Mutations in an antibody Fv modeled against a Phenylobacterium antibiotic biosynthesis monooxygenase

The target was an antibiotic biosynthesis monooxygenase from Phenylobacterium.

Target sequence (residues written without a prefix): MYVITRRFQSMSSVAEAAARAEAGLAPMLVAATGFKGYHIIDAGGGVGLSVTMFETREDADRVKDRALDWIRQNLSDLYQGEPEVTAGEVIYSARPETMGGREASSVQTEARPH

Starting Fv (heavy chain H: and light chain L:, each numbered sequentially): VH: EVQLEQSGAELMKPGASVKISCKATGYTFTDAAIEWIKQRPGHSLEWIGEIQLRSGNLYYNEKVKGKVTFTADASSNTAYMQLSSLTSEDSAVYYCARTYRAESYWGQGTTLTVSS VL: DIELTQSPATLSVTPGDSVSLSCRASQSISSGLHWYQQKSHESPRLLIKYASTLMSGIPSRFSGSGSGTDFTLSINSVETEDFGVYFCQQVYLWPKTFGGGTKLDIK

Co-folded model of the target and the binder:
């Protein structure tokens, strides 16, 4: 899994940026091959974060420039400077088992002691 | 302060090609996208596509695939749209529009007439 | 492609009247709708972005509302400079598409 983080500063409204992203960016990301998740975080203090997740780096690379083009054209009135971008492979992940306590969960649960 | 000046009206024959220019002033040319829009008389506006000047990426409406080519010359701050294999359906006013920081500024339009 | 249906096609009013223009999308587009004004012999001008955000330099008598499929542009107390054609545009999915327009005429 490959993750792209973007950190925005001096934001006038993270909520407005999220609303615009829902209205014009998220549909393109959701439809992209290998899409795994998209989160916008209000970190307070005028700081916004976005986390975009794909199955592979190649999946992310196919859409990252179009996403950045969209951000600059549609959100740059809401922040100052350039967003700080950090991206990389996920090398460890821990999540609750989501099988509602039922199906294949016992096999995976036994394999990941914490 | 932002201005988009388009090339003048064109009278063309079917089957020809035409290149419409859009010269940008009053801002850093590579900061913005240039979008292209078609308006036939009595019809709505049609989005043709855009050139993203910072990245160099081109985005076309699928309906114009093979008809339209976008180019740009950063040294002259000019974007171009070429239309090929002209038909009477291509007769319209064509606009360029600059989009940056969620603002949109439009050129004056270029009238294309295709007649036999 | 997402279709936008504008109504009415023509609206005749006297300066000072208040009016509402409708734009309906063929599917939910969230708030991904812009409004443009085109006066006679001019290029279009962006009035409202993302359903409700008024652009700098646009008079406060203009406002936008709605989300999902139903959107409204309102003009409170129409002035003579407001006559022209109004287009909605969706920016939710590519290709971006425009409505057929509403012509605002003087009565």
């Amino acid at each position: 899994m490959y993750v792209i983080t973007r950190r925005f500063q001096s934001m006038s409204s993270v909520a407005e940026a999220a609303a615009r992203a829902e209205a014009g960016l998220a549909p393109m990301l959701v439809a992209a091959t290998g899409f795994k998740g998209y989160h916008i975080i209000d970190a307070g203090g005028g700081v916004g974060l976005s986390v975009t997740m794909f199955e592979t780096r190649e999946d992310a690379d196919r859409v990252k420039d179009r996403a950045l083009d969209w951000i600059r054209q549609n959100l740059s009135d809401l922040y100052q400077g350039e967003p700080e971008v950090t991206a990389g492979e996920v090398i460890y992940s821990a999540r609750p088992e989501t099988m509602g306590g039922r199906e294949a969960s016992s096999v995976q649960t036994e394999a990941r002691p914490h | 302060e932002v201005q988009l000046e388009q090339s003048g009206a064109e009278l063309m024959k079917p089957g020809a090609s035409v290149k419409i220019s859009c010269k940008a002033t009053g801002y850093t040319f590579t900061d913005a996208a240039i979008e292209w829009i078609k308006q036939r008389p009595g019809h709505s506006l049609e989005w043709i596509g855009e050139i993203q000047l910072r990245s160099g990426n081109l985005y076309y409406n699928e309906k114009v695939k093979g008809k339209v080519t976008f180019t740009a010359d950063a040294s002259s701050n000019t974007a171009y749209m070429q239309l090929s294999s002209l038909t009477s359906e291509d007769s319209a006013v064509y606009y360029c529009a600059r989009t940056y920081r969620a603002e949109s500024y439009w050129g004056q339009g270029t009238t294309l007439t295709v007649s036999s | 492609d997402i279709e936008l249906t504008q109504s009415p096609a023509t609206l005749s009013v006297t300066p000072g009247d208040s009016v509402s223009l409708s734009c309906r999308a063929s599917q939910s587009i969230s708030s991904g709708l812009h409004w443009y004004q085109q006066k006679s012999h001019e290029s279009p001008r962006l009035l409202i972005k993302y359903a409700s955000t008024l652009m700098s330099g646009i008079p406060s008598r203009f406002s936008g509302s709605g989300s999902g499929t139903d959107f409204t542009l309102s003009i409170n107390s129409v002035e003579t400079e407001d006559f022209g054609v109004y287009f909605c545009q969706q920016v939710y999915l590519w290709p971006k598409t425009f409505g057929g327009g509403t012509k605002l005429d003087i009565k």

All structures and effects on binding described here were computed, and none was tested experimentally.

The H:T99M mutant, altered in CDR-H3, came out behind the starting design in the prediction. Threonine had only grazed Q73, and methionine reached toward N74 as well without settling against either. These marginal contacts did not explain the loss, and the starting design remained the template for further mutation.

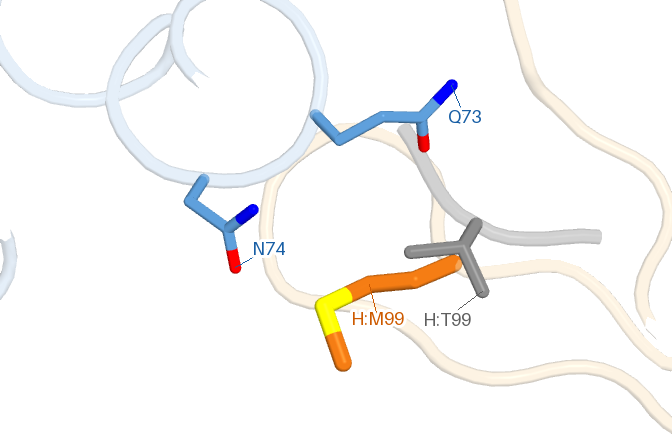
H:T99M near Q73 and N74, with the old side chain in gray, the new one in orange and target residues in blue. In every panel, a dashed line is a polar contact in that particular model; only those that persist from model to model count as bonds in the text.

With L:Y50E in CDR-L2, predicted affinity fell sharply. The tyrosine had rested against R20 and A23 and hydrogen-bonded to N74, whereas the mutant could not be placed reliably on the target. Glutamate might seem a natural partner for R20, but its charge apparently could not substitute for a broad aromatic surface.

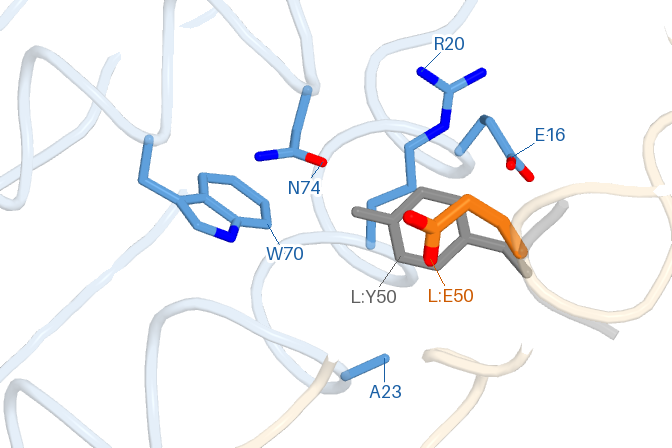
L:Y50E laid onto the template's pose, with E16, R20, A23, W70 and N74.

The CDR-H3 double mutant H:T99N+H:A102L came out far behind in the prediction and had no dependable binding geometry. In the template, H:A102 lay against N74 and formed a main-chain hydrogen bond with the Q73 backbone. So close an approach may have left little room for leucine, although the effects of the two mutations could not be separated.

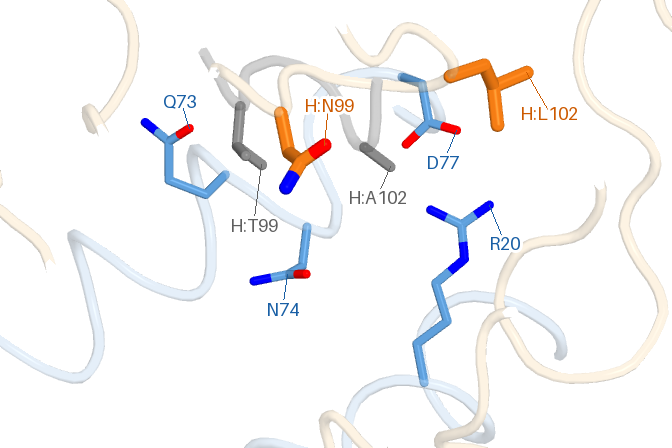
H:T99N+H:A102L laid onto the template's pose, with R20, Q73, N74 and D77.

Predicted affinity rose with H:Q52Y in CDR-H2. Glutamine had lain against D69 alone, while tyrosine also covered Q73, one helical turn away, suggesting that a flat ring suited this stretch of helix. Elsewhere, L:Y50 drew closer to N74, and the L:S30 hydrogen bond to E22 and the L:L93 contact with P27 were lost. This mutant became the template.

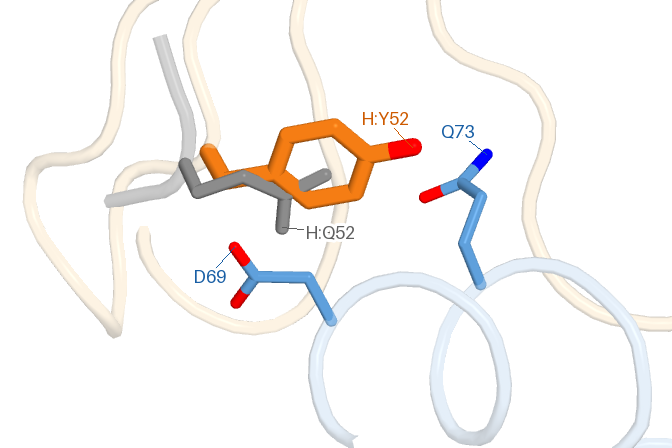
H:Q52Y beside D69 and Q73.

H:S55L, in the same loop, lowered predicted affinity steeply. Serine had donated a hydrogen bond to D69, and with leucine the model gave no trustworthy arrangement of the complex. Replacing a small hydroxyl with a bulky hydrocarbon probably both deprived the carboxylate of a partner and crowded it.

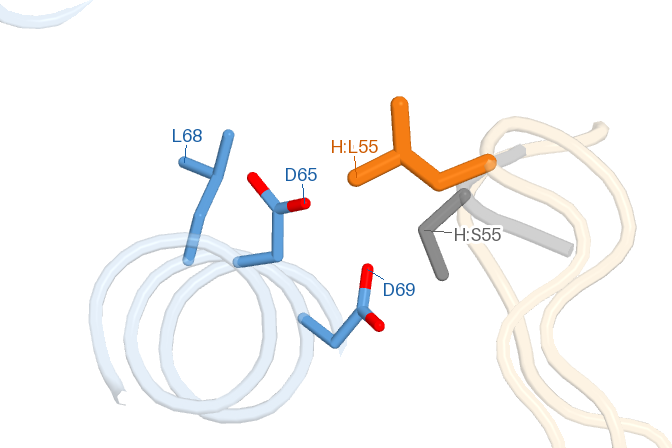
H:S55L with D65, L68 and D69.

The CDR-L1 mutation L:S30A left predicted affinity essentially unchanged. Alanine sat against E22 and A23 just as serine had. The serine hydrogen bond to E22 was already absent from the template, so the hydroxyl seemed to contribute little. The mutation was not carried forward.

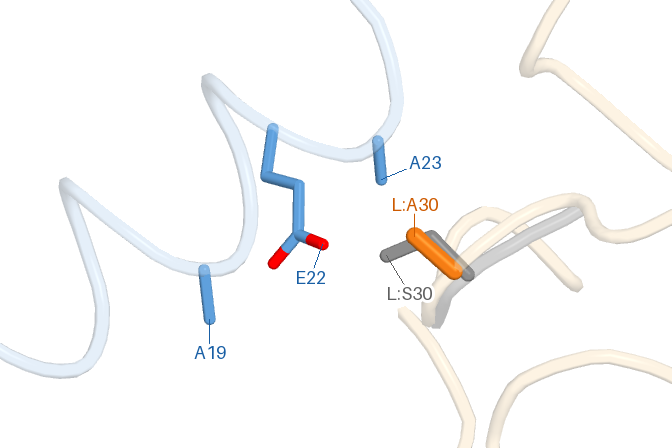
L:S30A near A19, E22 and A23.

L:Y50F came out ahead in the prediction. Phenylalanine gave up the hydrogen bond to N74 but still lay against R20, A23 and N74, and it added a contact with W70. Together with the glutamate result, this suggested that the ring was the useful part of tyrosine, and that the surface formed by alanine, tryptophan and the arginine's aliphatic stem favored a nonpolar partner. The template now carried H:Q52Y+L:Y50F.

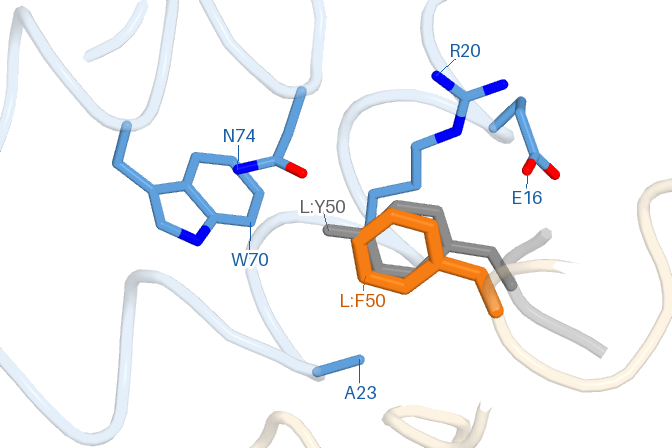
L:Y50F among E16, R20, A23, W70 and N74.

A further rise in predicted affinity followed H:Y100W+L:T53I, in CDR-H3 and CDR-L2 respectively. H:Y100 had contacted and hydrogen-bonded to S76; tryptophan lost the bond but spanned both R72 and S76. L:I53, like the threonine before it, only brushed E16 and R20. Meanwhile H:R101 gained a hydrogen bond to S76, and the framework residue L:K49 lost its salt bridge with D77. The wider reach of the indole was a plausible cause of the gain, but neither mutation was tested alone. Both entered the template.

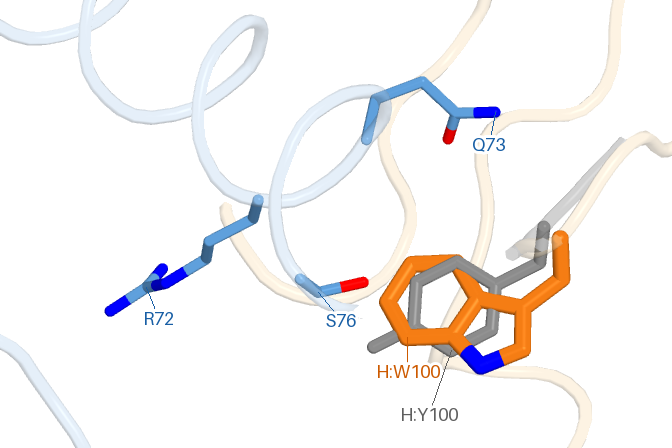
H:Y100W beside R72, Q73 and S76.

The L:F50H mutant fell far behind this template in the prediction, and its position on the target was uncertain. Phenylalanine had contacted R20, A23, W70 and N74. Histidine is also aromatic, but smaller and more polar, so the site appeared to need a largely hydrophobic ring such as that of phenylalanine or tyrosine.

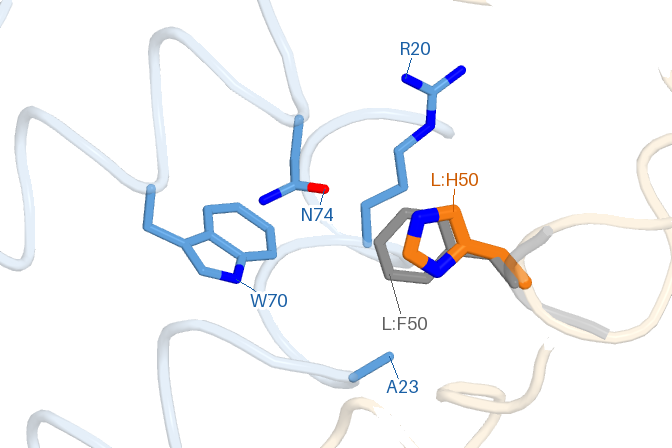
L:F50H laid onto the template's pose, with R20, A23, W70 and N74.

For H:T99S+H:R101Y, predicted affinity dropped markedly. Serine preserved the backbone hydrogen bond from H:T99 to Q73. H:R101 had bonded to the side chain and backbone of S76 and lain against D77; tyrosine kept the D77 contact but left S76, bonding to R20 and touching N74 instead. In the light chain, L:F50 lost W70 and L:S30 lost E22, although L:K49 moved away from the like-charged R20. The release of S76 may have mattered, but the paired mutations left the cause open.

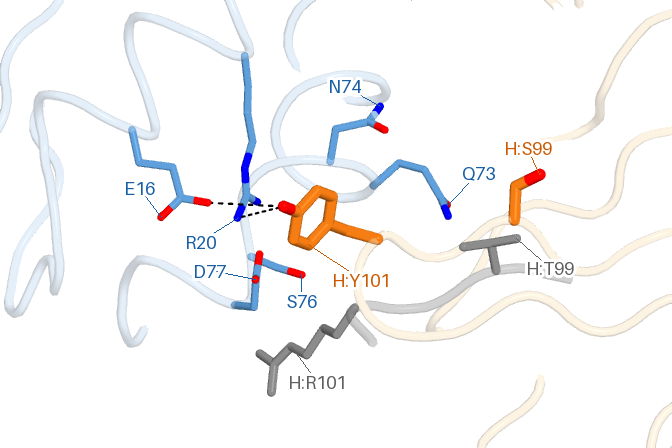
H:T99S+H:R101Y with E16, R20, Q73, N74, S76 and D77.

The single mutant H:R101S also came out far behind in the prediction. Serine still hydrogen-bonded to S76 and touched D77, and it exchanged arginine's bond to the S76 backbone for bonds to the backbones of Q73 and D77. The L:K49 salt bridge returned and L:I53 met E16, but H:W100 lost R72 and L:S30 lost E22. Hydrogen bonding alone evidently did not suffice; arginine's length, or its positive charge near D77, may have been important.

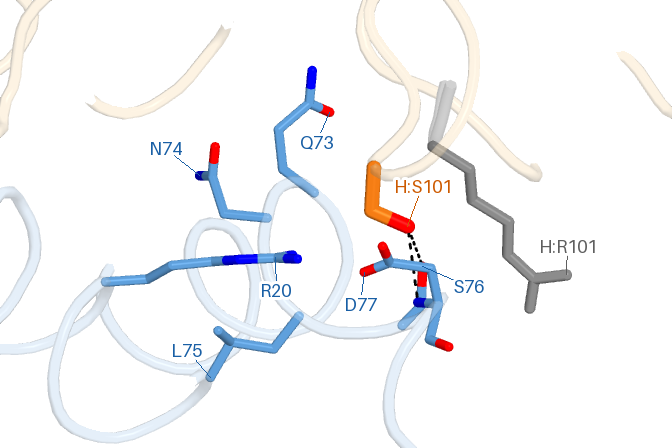
H:R101S with R20, Q73, N74, L75, S76 and D77.

Reverting the CDR-H2 tyrosine with H:Y52Q caused a large fall in predicted affinity. Glutamine kept the D69 contact but no longer covered Q73. H:R101 traded a hydrogen bond to S76 for simple contact, and neither the restored L:K49 salt bridge nor an L:I53 contact with E16 compensated. The tyrosine was thus favored in both the starting and the current background.

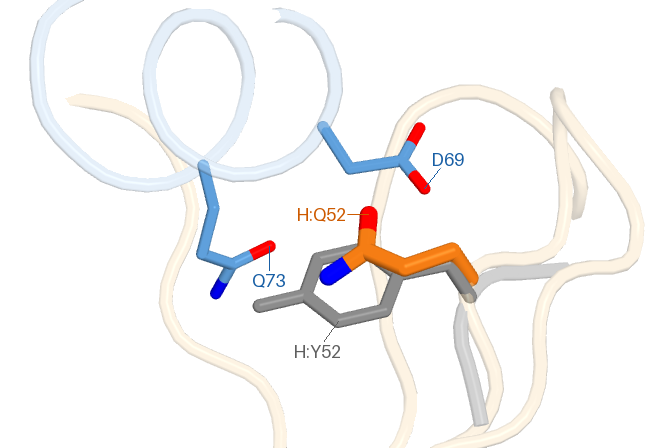
H:Y52Q beside D69 and Q73.

H:Y52R+H:Y59F, both in CDR-H2, came out far behind in the prediction, with no reliable model of the complex. The pair removed the ring covering D69 and Q73 as well as the H:Y59 hydroxyl that bonded to D69. Arginine could in principle have paired with D69, but no benefit was evident, and neither mutation could be blamed individually.

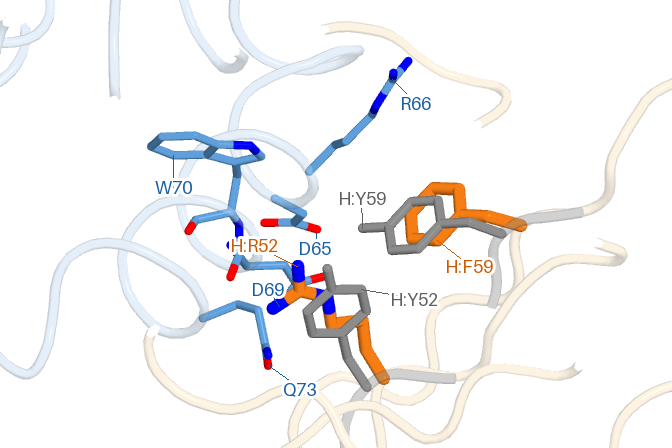
H:Y52R+H:Y59F laid onto the template's pose, with D65, R66, D69, W70 and Q73.

Predicted affinity fell with L:Y92G in CDR-L3. Tyrosine had lain across A23 and P27, whereas glycine made only glancing contact with these residues and the loop residue G24. L:F50 also lost W70, while the L:S30 hydrogen bond to E22 and the L:K49 salt bridge reappeared. Those polar gains apparently did not make up for the uncovered nonpolar surface.

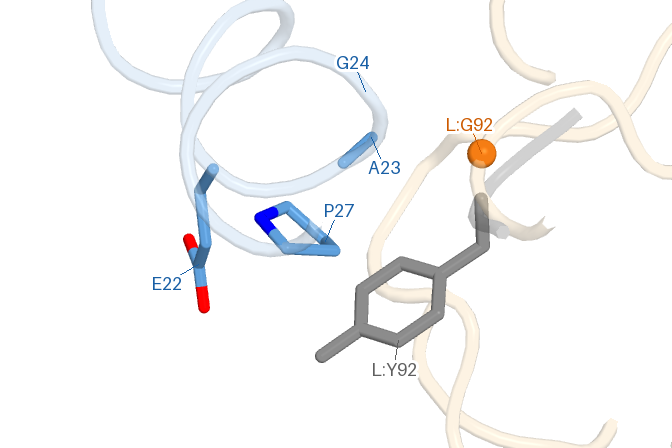
L:Y92G near E22, A23, G24 and P27.

The double reversion H:Y52Q+H:W100Y finished far behind the template in the prediction. Glutamine touched D69 and this time hydrogen-bonded to Q73, but the backbone bonds from H:A33 and H:T99 to Q73 disappeared. H:Y100 lost the tryptophan's contact with R72 and only skimmed Q73 and S76. H:R101 again gave up a hydrogen bond to S76, and the L:K49 salt bridge again formed. Because H:Y52Q alone had already produced a large loss, this mutant did not establish how much the tryptophan contributed.

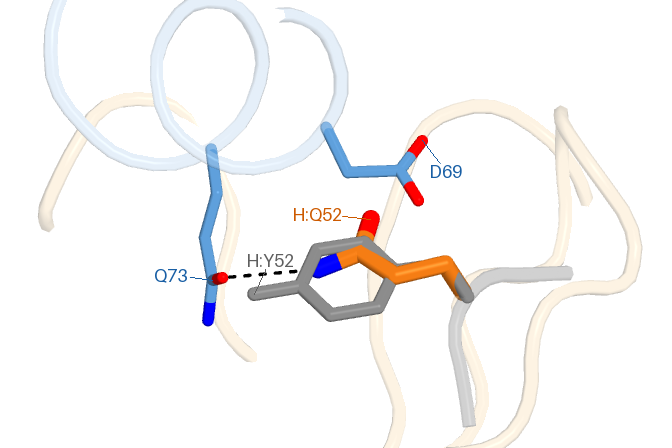
H:Y52Q, from the double mutant, beside D69 and Q73.

With H:Y59A, predicted affinity declined steeply. Tyrosine had lain along R66 while hydrogen-bonding to D69, and alanine made no persistent contact with the target. H:R101 also lost a hydrogen bond to S76. The position seemed to need a side chain long enough to reach the helix, although the roles of ring and hydroxyl were not resolved.

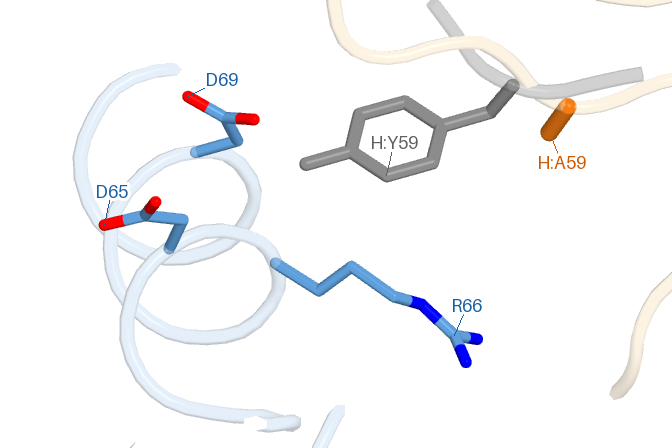
H:Y59A near D65, R66 and D69.

The best design was therefore the template carrying H:Q52Y+H:Y100W+L:Y50F+L:T53I. It came out far ahead of the starting Fv in the prediction, and its interface was modeled with confidence.

Final Fv: VH: EVQLEQSGAELMKPGASVKISCKATGYTFTDAAIEWIKQRPGHSLEWIGEIYLRSGNLYYNEKVKGKVTFTADASSNTAYMQLSSLTSEDSAVYYCARTWRAESYWGQGTTLTVSS VL: DIELTQSPATLSVTPGDSVSLSCRASQSISSGLHWYQQKSHESPRLLIKFASILMSGIPSRFSGSGSGTDFTLSINSVETEDFGVYFCQQVYLWPKTFGGGTKLDIK

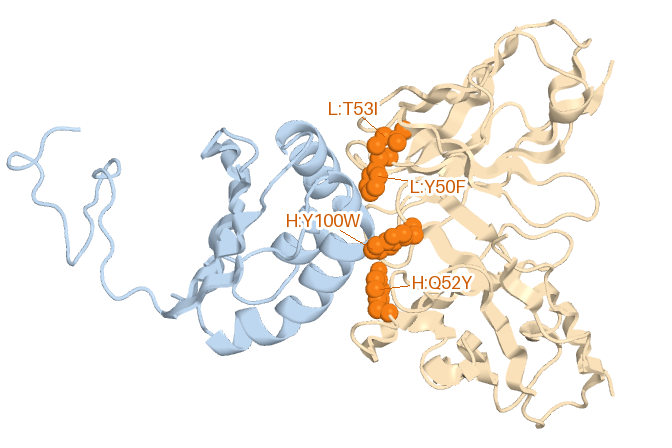
The final complex, with the target in pale blue, the Fv in pale orange and side chains that differ from the start as orange spheres.

Overall, the predictions favored aromatic side chains spread over the target's helices, together with hydrogen bonds to D69, Q73 and S76. In the heavy chain, this meant tyrosine at H:52 across D69 and Q73, a small hydrogen-bond donor at H:55, tyrosine at H:59 between R66 and D69, and arginine at H:101 beside S76 and D77. Tryptophan at H:100 was favored, though only in combination with L:T53I. In the light chain, the preferences were a hydrophobic ring at L:50, phenylalanine over tyrosine, and a large side chain such as tyrosine at L:92 over A23 and P27, while L:30 accepted serine or alanine. H:N57 at D69, H:R54 at R72 and E82, L:L93 at P27 and L:W94 at R66 also lined the final interface but were never varied.

The predictions disfavored glutamate or histidine at L:50, leucine at H:55, methionine at H:99, and smaller side chains at H:52, H:59, H:101 and L:92. They also argued against giving up aromatic coverage for the sake of polar contacts, since the salt bridge between L:K49 and D77 was absent from the best design and returned only in mutants with lower predicted affinity.